# Shaping a nanobody against a bacterial VapC toxin

The target, a VapC family toxin from a bacterial type II toxin-antitoxin system: MCWLICCANIPAVAWFDALHEDEELAVSGYVVMELIQGCRNKAEQDRVQRELATYGVVWLSSTDCDQALDVFATYRFSHNAGVLDVLIGQTAVALGVPLHTFNQRHYSFIPGVQTIQPYTKSG

The starting binder, a 117-residue nanobody: DVQLVESGGGVVQPGGSLRLSCVASGYTSSIAVAGWYRQAPGKEREKVAHIYSGGKAGYADSAKGRFTISRDESKNTVYLQMNSLRPEDTAAYYCRAIMTFNPSIYWGQGTLVTVSS

A model of the two together, with the target as the first chain:
């Protein structure tokens, strides 16, 4: 099964503990940006980037970005939509796969997104 | 548009080997993640193996120790080396890929593998 991982504002260590070696992962470049943004220092960033280097990273097409813009504009004020959250959610929609995240409420308003909490050893 | 074309299927005796190839062509970026799936008659499609652009690979229990997935990024090609083949490996084998840019899921049309004496 293929799934997308998003751990916005979650420490990189907890995010990596949620990964399962027998499943396919699609890692969004926007998720990588969110993970780096959440790092406390360069050492933490280097660790995150080393772990992610073993995976593949995907980016939205221009058509998918146009759809993300429409979603952002529609929900910006009604749901306090975040820019990266919408881009991450649209990546899951474009792939037609569940979005694995500890922050399901950040994405629940995005049409077509299905969120799943990762397998938790640490919550 | 992106097309995946499998080759290398055929008929082989039990204990034999085959190497499947999957070539991505058309307007493409590099392959972000690719996999091999199979479907035997009357059964559901199941994953056999996957490989990421970074080189990390995973295998279904039925394939571990016998099959090896690999890739040649310069040719946008993914391989499945199948050794110690058994009659239970008889199936249509499908390539699946997600590209780095334009994240749709792509499927090949399949290549048939028959293991029989």
């Amino acid at each position: 099964m293929c799934w997308l991982i998003c751990c916005a504002n979650i420490p990189a260590v907890a995010w990596f503990d949620a990964l399962h070696e027998d499943e396919e992962l699609a890692v969004s470049g926007y998720v990588v940006m969110e993970l780096i943004q959440g790092c406390r220092n360069k050492a933490e960033q280097d660790r995150v980037q080393r772990e992610l280097a073993t995976y593949g990273v995907v980016w939205l097409s221009s058509t998918d970005c146009d759809q993300a813009l429409d979603v952002f504009a529609t929900y910006r004020f009604s749901h306090n939509a975040g820019v990266l959250d919408v881009l991450i959610g649209q990546t899951a929609v474009a792939l037609g796969v569940p979005l694995h995240t500890f922050n399901q409420r950040h994405y629940s308003f995005i049409p077509g997104v299905q969120t799943i909490q990762p397998y938790t050893k640490s919550g | 548009d992106v097309q995946l074309v499998e080759s290398g299927g055929g008929v082989v005796q039990p204990g034999g080997s085959l190497r499947l190839s999957c070539v991505a062509s058309g307007y493409t970026s590099s392959i972000a993640v690719a996999g091999w799936y199979r479907q035997a008659p009357g059964k559901e499609r199941e994953k056999v193996a996957h490989i990421y652009s970074g080189g990390k690979a995973g295998y279904a229990d039925s394939a571990k120790g016998r099959f090896t997935i690999s890739r040649d990024e310069s040719k946008n090609t993914v391989y499945l080396q199948m050794n110690s083949l058994r009659p239970e490996d008889t199936a249509a084998y499908y390539c699946r890929a997600i590209m780095t840019f334009n994240p749709s899921i792509y499927w090949g049309q399949g290549t048939l593998v028959t293991v029989s004496s």

The site has an acidic stretch, target Glu21 to Glu24, which faces the binder's framework and CDR2. Nearby, target Thr54 to Ser61 runs past all three CDR loops, while target Val58 and Leu95 offer CDR3 a hydrophobic patch. Numbering is sequential along each chain and follows no antibody scheme.

All structures here are computed, so every effect on binding is a prediction rather than a measurement.

## Glycine 35 to phenylalanine, arginine 96 to glutamine, asparagine 102 to histidine

Do these three substitutions weaken binding? Yes, the prediction is weaker, and they are dropped. Originally, binder Gly35 lies near target Glu24, binder Arg96 forms a salt bridge with it, and binder Asn102 pairs backbones with target Trp59. The variant cannot be placed reliably on the target, and no single substitution can be blamed.

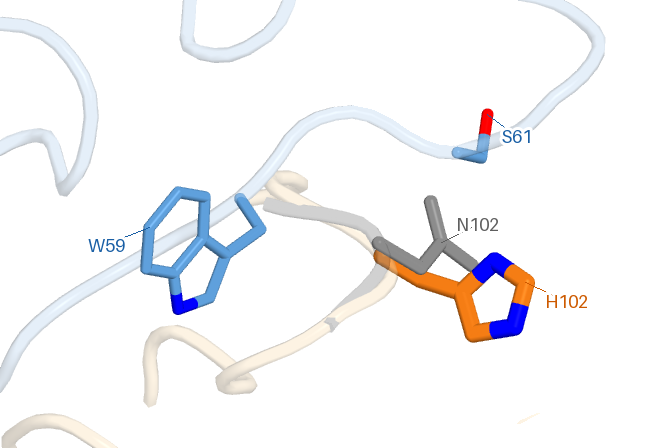
Asparagine 102 to histidine, with the old side chain gray, the new one orange, and target Trp59 and Ser61 blue. Each close-up shows one of several predicted models, with close polar atoms joined by dashes; the text goes by what most predictions agree on, which may be fewer bonds.

## Glycine 35 to asparagine

Would you expect glycine 35 to asparagine to destabilise the complex? No, predicted stability stays about the same, so glycine remains. This CDR1 position goes from grazing target Glu24 to hydrogen bonding with it, but binder Tyr37 loses its own bond to that glutamate. One donor seems simply to replace another.

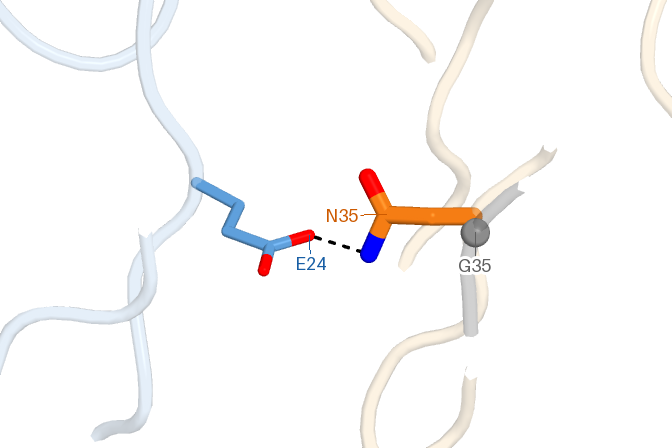
Glycine 35 to asparagine, beside target Glu24.

## Proline 103 to asparagine

How does proline 103 to asparagine compare with the best design so far? It is predicted to roughly match it and is not kept. In CDR3, proline rests against target Val58, Leu60 and Leu95; asparagine exchanges the Val58 contact for Trp59. Binder Asn102 also loses its backbone bond to target Trp59, with no clear net cost.

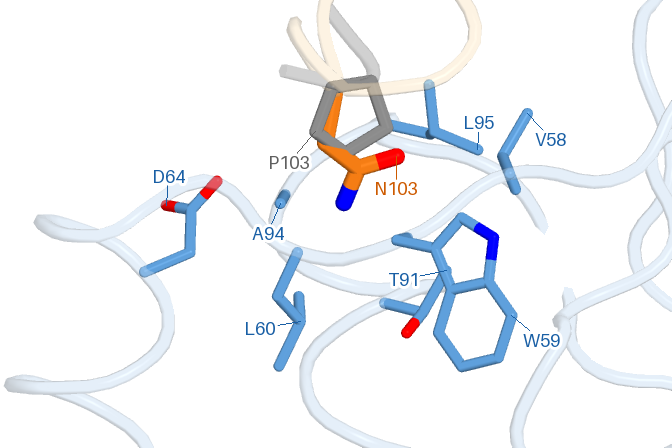
Proline 103 to asparagine, among target Val58, Trp59, Leu60 and Leu95.

## Histidine 50 to lysine

Is histidine 50 to lysine neutral for binding? Yes, as modelled, and histidine stays. This CDR2 residue leans on target Glu24, whereas lysine forms a salt bridge with target Asp17 and a hydrogen bond to the Glu23 backbone. Other binder residues gain contacts too. Perhaps the cost of stripping water from charged groups cancels the benefit.

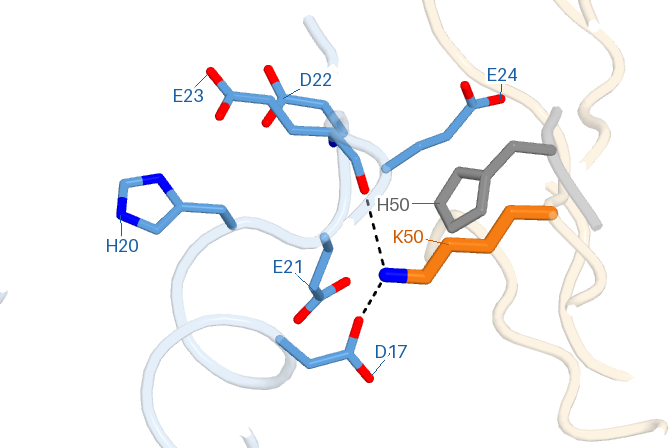
Histidine 50 to lysine, near target Asp17, Glu23 and Glu24.

## Tyrosine 52 to serine

Does tyrosine 52 to serine favour binding or disfavour it? Neither, the prediction suggests, so tyrosine is retained. The CDR2 tyrosine bonds to the backbone of target Glu23 and Leu25 and lies against Tyr55. Serine keeps the Tyr55 contact and bonds to the target Thr54 backbone instead, which may compensate for losing the ring.

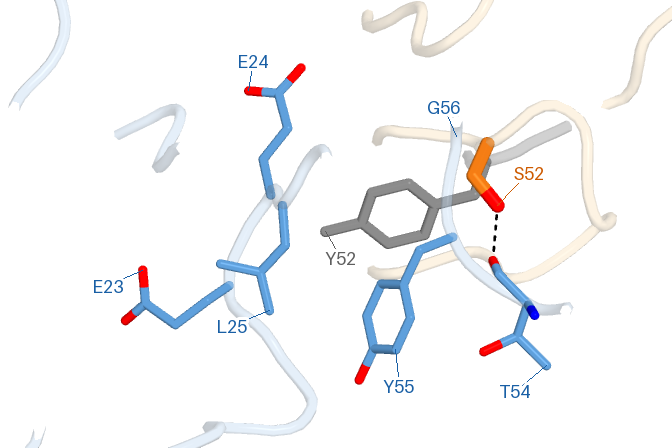
Tyrosine 52 to serine, with target Glu23, Leu25, Thr54 and Tyr55.

## Glycine 55 to phenylalanine

Does glycine 55 to phenylalanine make a weaker binder? No, computed binding is essentially unchanged, and the substitution is set aside. Glycine in CDR2 only brushes target Thr54, and phenylalanine finds no lasting partner. A hydrophobic ring presumably offers little without a surface to bury it against.

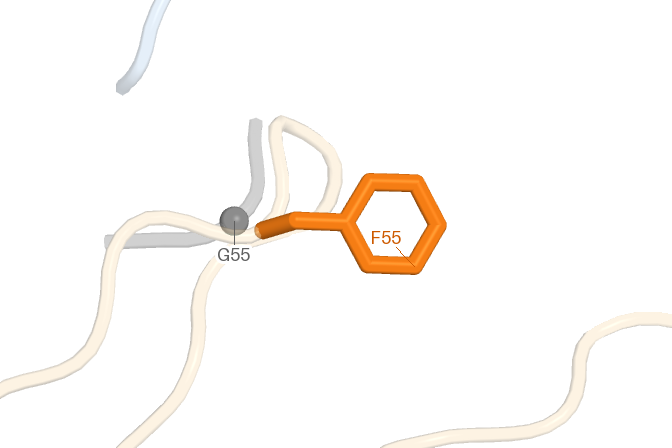
Glycine 55 to phenylalanine, with no target residue close enough to draw.

## Tyrosine 52 to isoleucine

Should tyrosine 52 to isoleucine destabilise the complex? No, the modelled complex is about as stable, and tyrosine again stays. Isoleucine gives up the hydrogen bonds to target Glu23 and Leu25 but nestles against target Thr54, Tyr55 and Gly56. That packing apparently suffices, even though binder Asn102 loses its backbone bond to target Trp59.

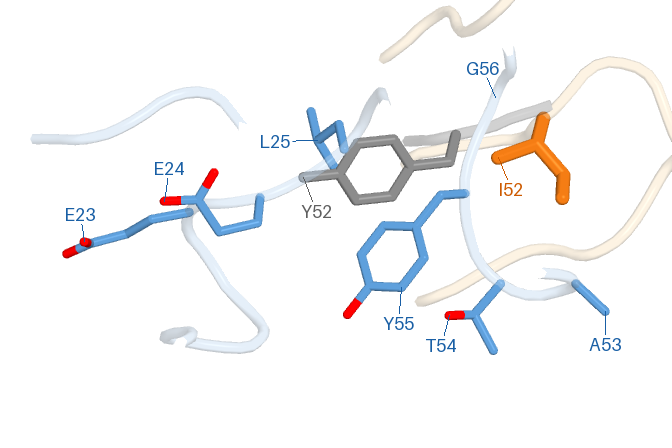
Tyrosine 52 to isoleucine, with target Leu25, Thr54, Tyr55 and Gly56.

## Proline 103 to alanine

How does proline 103 to alanine measure up to the best design so far? It is predicted to outperform it and is carried forward. Of proline's packing partners, alanine keeps target Leu95, and it gains a backbone hydrogen bond with target Trp59 as binder Asn102 loses one.

Proline lacks an amide hydrogen and restricts the chain, so replacing it may ease backbone pairing. Yet asparagine here brings no gain, which suggests that a small, nonpolar side chain matters too.

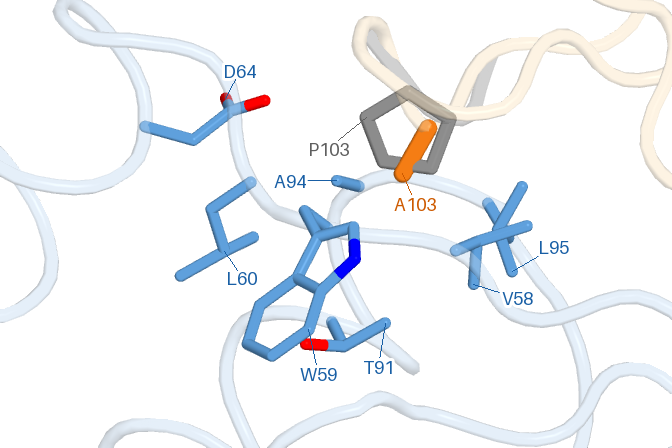
Proline 103 to alanine, among target Val58, Trp59, Leu60 and Leu95.

## Valine 33 to isoleucine

Is valine 33 to isoleucine a neutral change? No, it is predicted to be beneficial, and it joins Ala103 in the best design so far. Valine in CDR1 touches target Glu24; isoleucine preserves that contact and also reaches target Ala26. The extra carbon plausibly fills a small gap beside the alanine's methyl group.

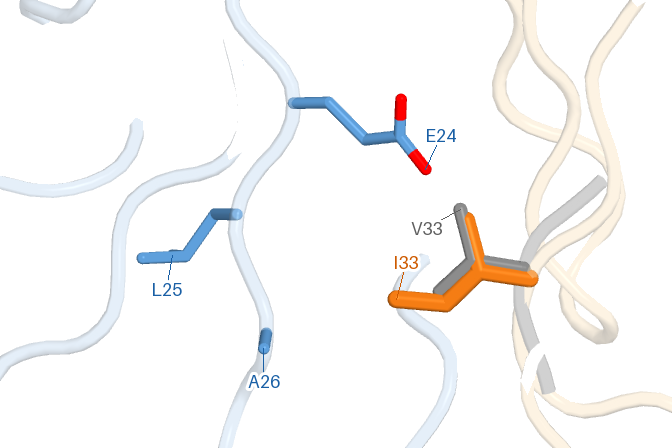
Valine 33 to isoleucine, beside target Glu24, Leu25 and Ala26.

## Lysine 56 to arginine

Does lysine 56 to arginine help binding or hinder it? Neither, by the prediction, so lysine remains in CDR2. Both side chains lie along target Thr54 and Tyr55. Arginine trades a salt bridge with target Asp17 and a hydrogen bond to Tyr55 for a bond to Thr54, apparently an even exchange.

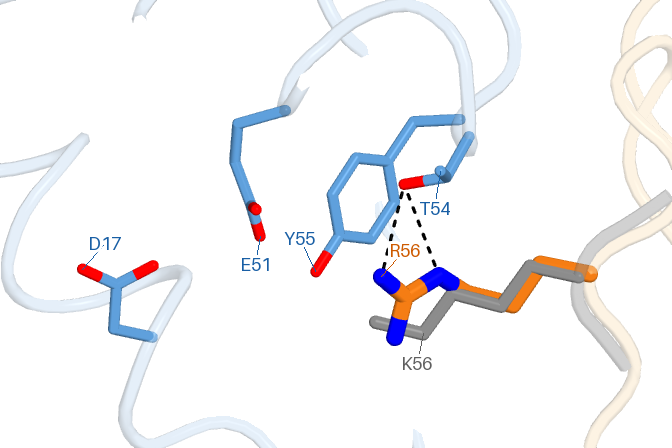
Lysine 56 to arginine, near target Asp17, Thr54 and Tyr55.

## Alanine 32 to methionine, tyrosine 52 to isoleucine, isoleucine 98 to tyrosine

Do these substitutions, one in each CDR, weaken the binder? Yes, predicted binding is far weaker, and all are discarded. Beforehand, binder Ala32 touches target Gly56, binder Tyr52 bonds to target Leu25, and binder Ile98 meets target Leu95. Afterwards, no dependable pose emerges. Isoleucine 52 alone is tolerated in an earlier design, so suspicion falls on the two enlarged side chains, without separating them.

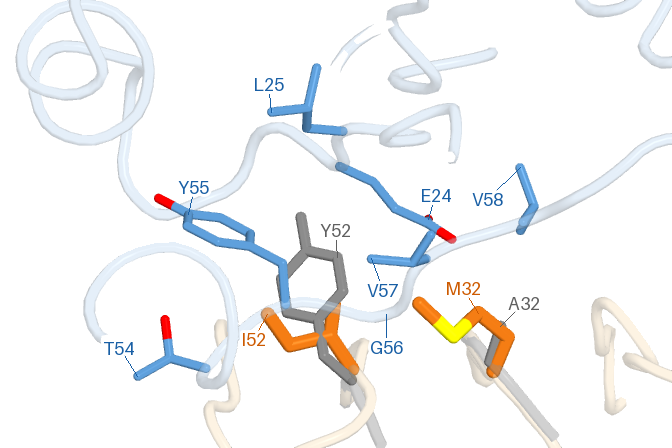
Tyrosine 52 to isoleucine and alanine 32 to methionine, laid onto the earlier design's pose near target Leu25, Tyr55 and Gly56.

## Isoleucine 98 to tyrosine

Would you expect isoleucine 98 to tyrosine alone to destabilise the complex? Yes, the predicted loss is large, and isoleucine stays. Tyrosine at this CDR3 position still touches target Leu95 and adds target Cys2, so the contacts do not explain the result. A long ring with a polar tip may fit this hydrophobic patch poorly.

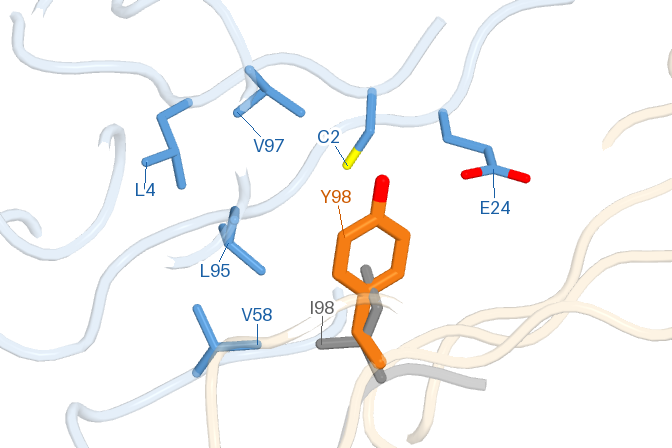
Isoleucine 98 to tyrosine, among target Cys2, Val58, Leu95 and Val97.

## Serine 53 to histidine

How does serine 53 to histidine fare against the best design so far? It is expected to bind about equally and is not adopted. Serine in CDR2 skims target Tyr55 and Gly56, and histidine only skims Tyr55. Neither side chain appears to contribute much.

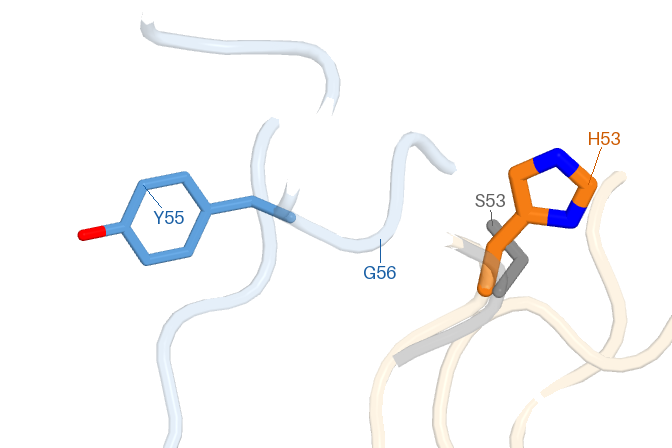
Serine 53 to histidine, beside target Tyr55 and Gly56.

## Tyrosine 52 to isoleucine, serine 53 to histidine, threonine 100 to tyrosine

Are these substitutions neutral together? No, they are predicted to be strongly detrimental, and none is kept. Before the change, binder Tyr52 bonds to the target Leu25 backbone, and binder Thr100 in CDR3 pairs backbones with target Trp59. The variant's placement is too uncertain to read. Both CDR2 substitutions are tolerated singly, which points toward tyrosine 100, though the combination could be responsible.

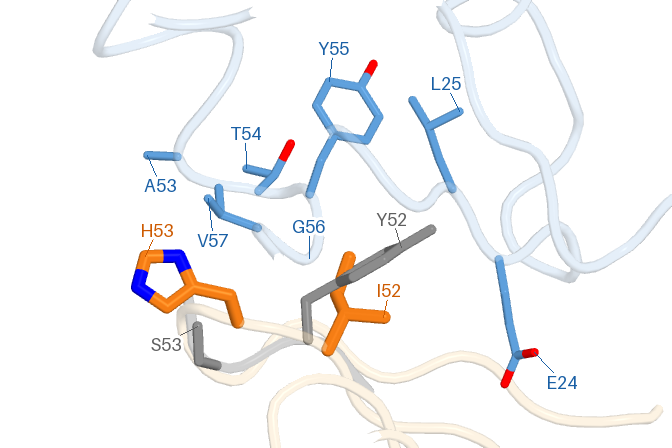
Tyrosine 52 to isoleucine and serine 53 to histidine, with target Leu25, Thr54, Tyr55 and Gly56.

## Isoleucine 33 to arginine, arginine 96 to serine, isoleucine 105 to phenylalanine

Does this set favour binding or disfavour it? Neither, as computed, and the best design so far stands. Serine 96 abandons the salt bridge to target Glu24, but binder Arg33 supplies one, giving up isoleucine's contact with target Ala26. Binder Phe105 keeps target Leu95 and adds Cys2, while binder Gly54 and Gly55 gain backbone bonds to the target. The gains and losses seem to balance.

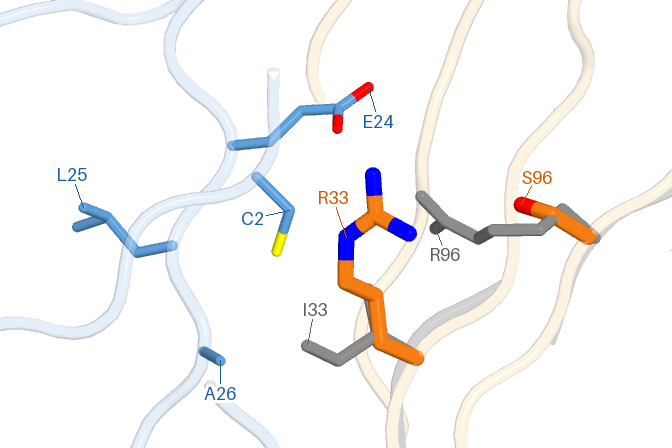
Isoleucine 33 to arginine and arginine 96 to serine, near target Cys2, Glu24 and Ala26.

## Arginine 96 to leucine, phenylalanine 101 to tyrosine, serine 104 to threonine

Do these CDR3 substitutions make a weaker binder? No, a stronger one is predicted, and all three are carried forward. Leucine 96 loses the salt bridge with target Glu24 and finds no consistent partner. Binder Tyr101 lies against target Trp59 as phenylalanine does, and binder Thr104 lightly touches target Ala94 as well as Leu95.

These contacts do not account for the gain, and no one substitution earns the credit. They do suggest that the salt bridge is dispensable.

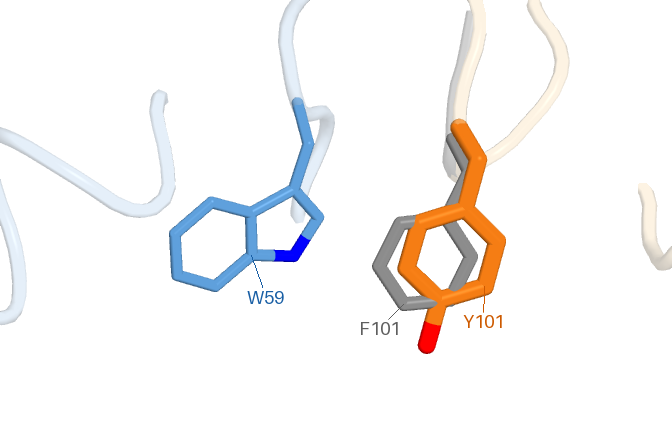
Phenylalanine 101 to tyrosine, beside target Trp59.

## Tyrosine 52 to lysine

Would tyrosine 52 to lysine destabilise the complex? Yes, severely in the prediction, so tyrosine is retained. Tyrosine bonds to the target Leu25 backbone and presses on Leu25, Tyr55 and Gly56; lysine makes only glancing contact. Binder Ile33, Lys47 and Lys56 lose interactions as well. Since serine and isoleucine are tolerated in earlier designs, the likely problem is placing a charge here, more than removing the ring.

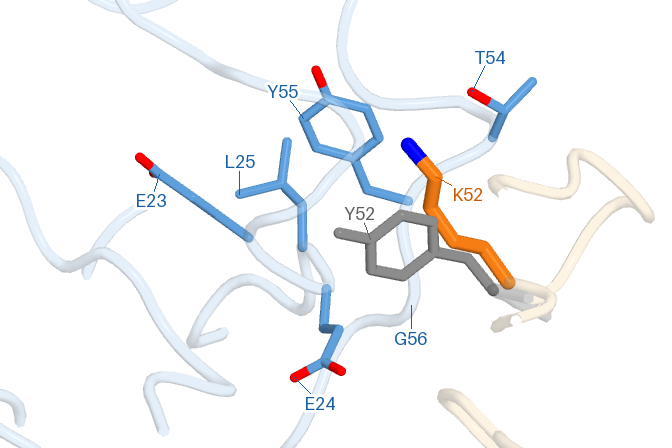
Tyrosine 52 to lysine, with target Leu25, Thr54, Tyr55 and Gly56.

## Threonine 100 to leucine

How does threonine 100 to leucine compare with the best design so far? It is predicted to underperform and is dropped. Leucine keeps the backbone bond to target Trp59 and adds packing there, but binder Asn102 loses its bond to that residue and binder Ala32 loses contact with target Gly56. The larger side chain may be nudging the loops out of place.

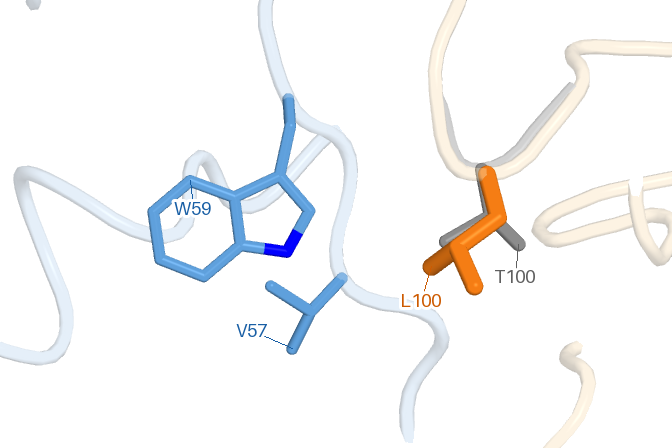
Threonine 100 to leucine, beside target Val57 and Trp59.

## The final design and what the target wants

The best design overall: DVQLVESGGGVVQPGGSLRLSCVASGYTSSIAIAGWYRQAPGKEREKVAHIYSGGKAGYADSAKGRFTISRDESKNTVYLQMNSLRPEDTAAYYCLAIMTYNATIYWGQGTLVTVSS

It carries valine 33 to isoleucine, arginine 96 to leucine, phenylalanine 101 to tyrosine, proline 103 to alanine and serine 104 to threonine. It is predicted to bind far better than the start, with a confidently modelled interface.

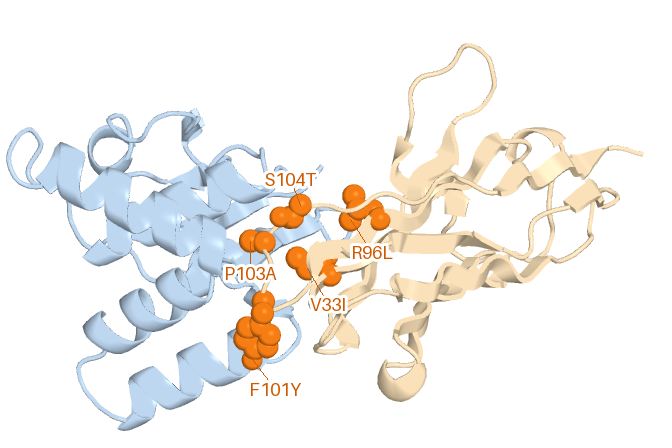
The whole final complex, with the target pale blue, the binder pale orange and the side chains that differ from the start as orange spheres.

The predictions favour a CDR3 whose backbone pairs with target Trp59, through binder Thr100, Asn102 and Ala103. Compact side chains suit this arrangement, with threonine preferred at 100 and alanine at 103. Binder Ile98, Ala103 and Ile105 cover the hydrophobic patch around target Leu95, while in CDR1, Ile33 reaches target Ala26 and Ala32 rests on target Gly56.

In CDR2, they favour an uncharged residue at 52 that can lie against target Tyr55, with binder Gly54 and Lys56 adding backbone bonds alongside. Binder Tyr37, Lys47 and His50 meet the acidic stretch, where new hydrogen bonds and salt bridges bring no predicted advantage. The choices to avoid are lysine at binder position 52, tyrosine at 98 and added bulk at 100, while larger side chains at 53 and 55 offer no expected gain.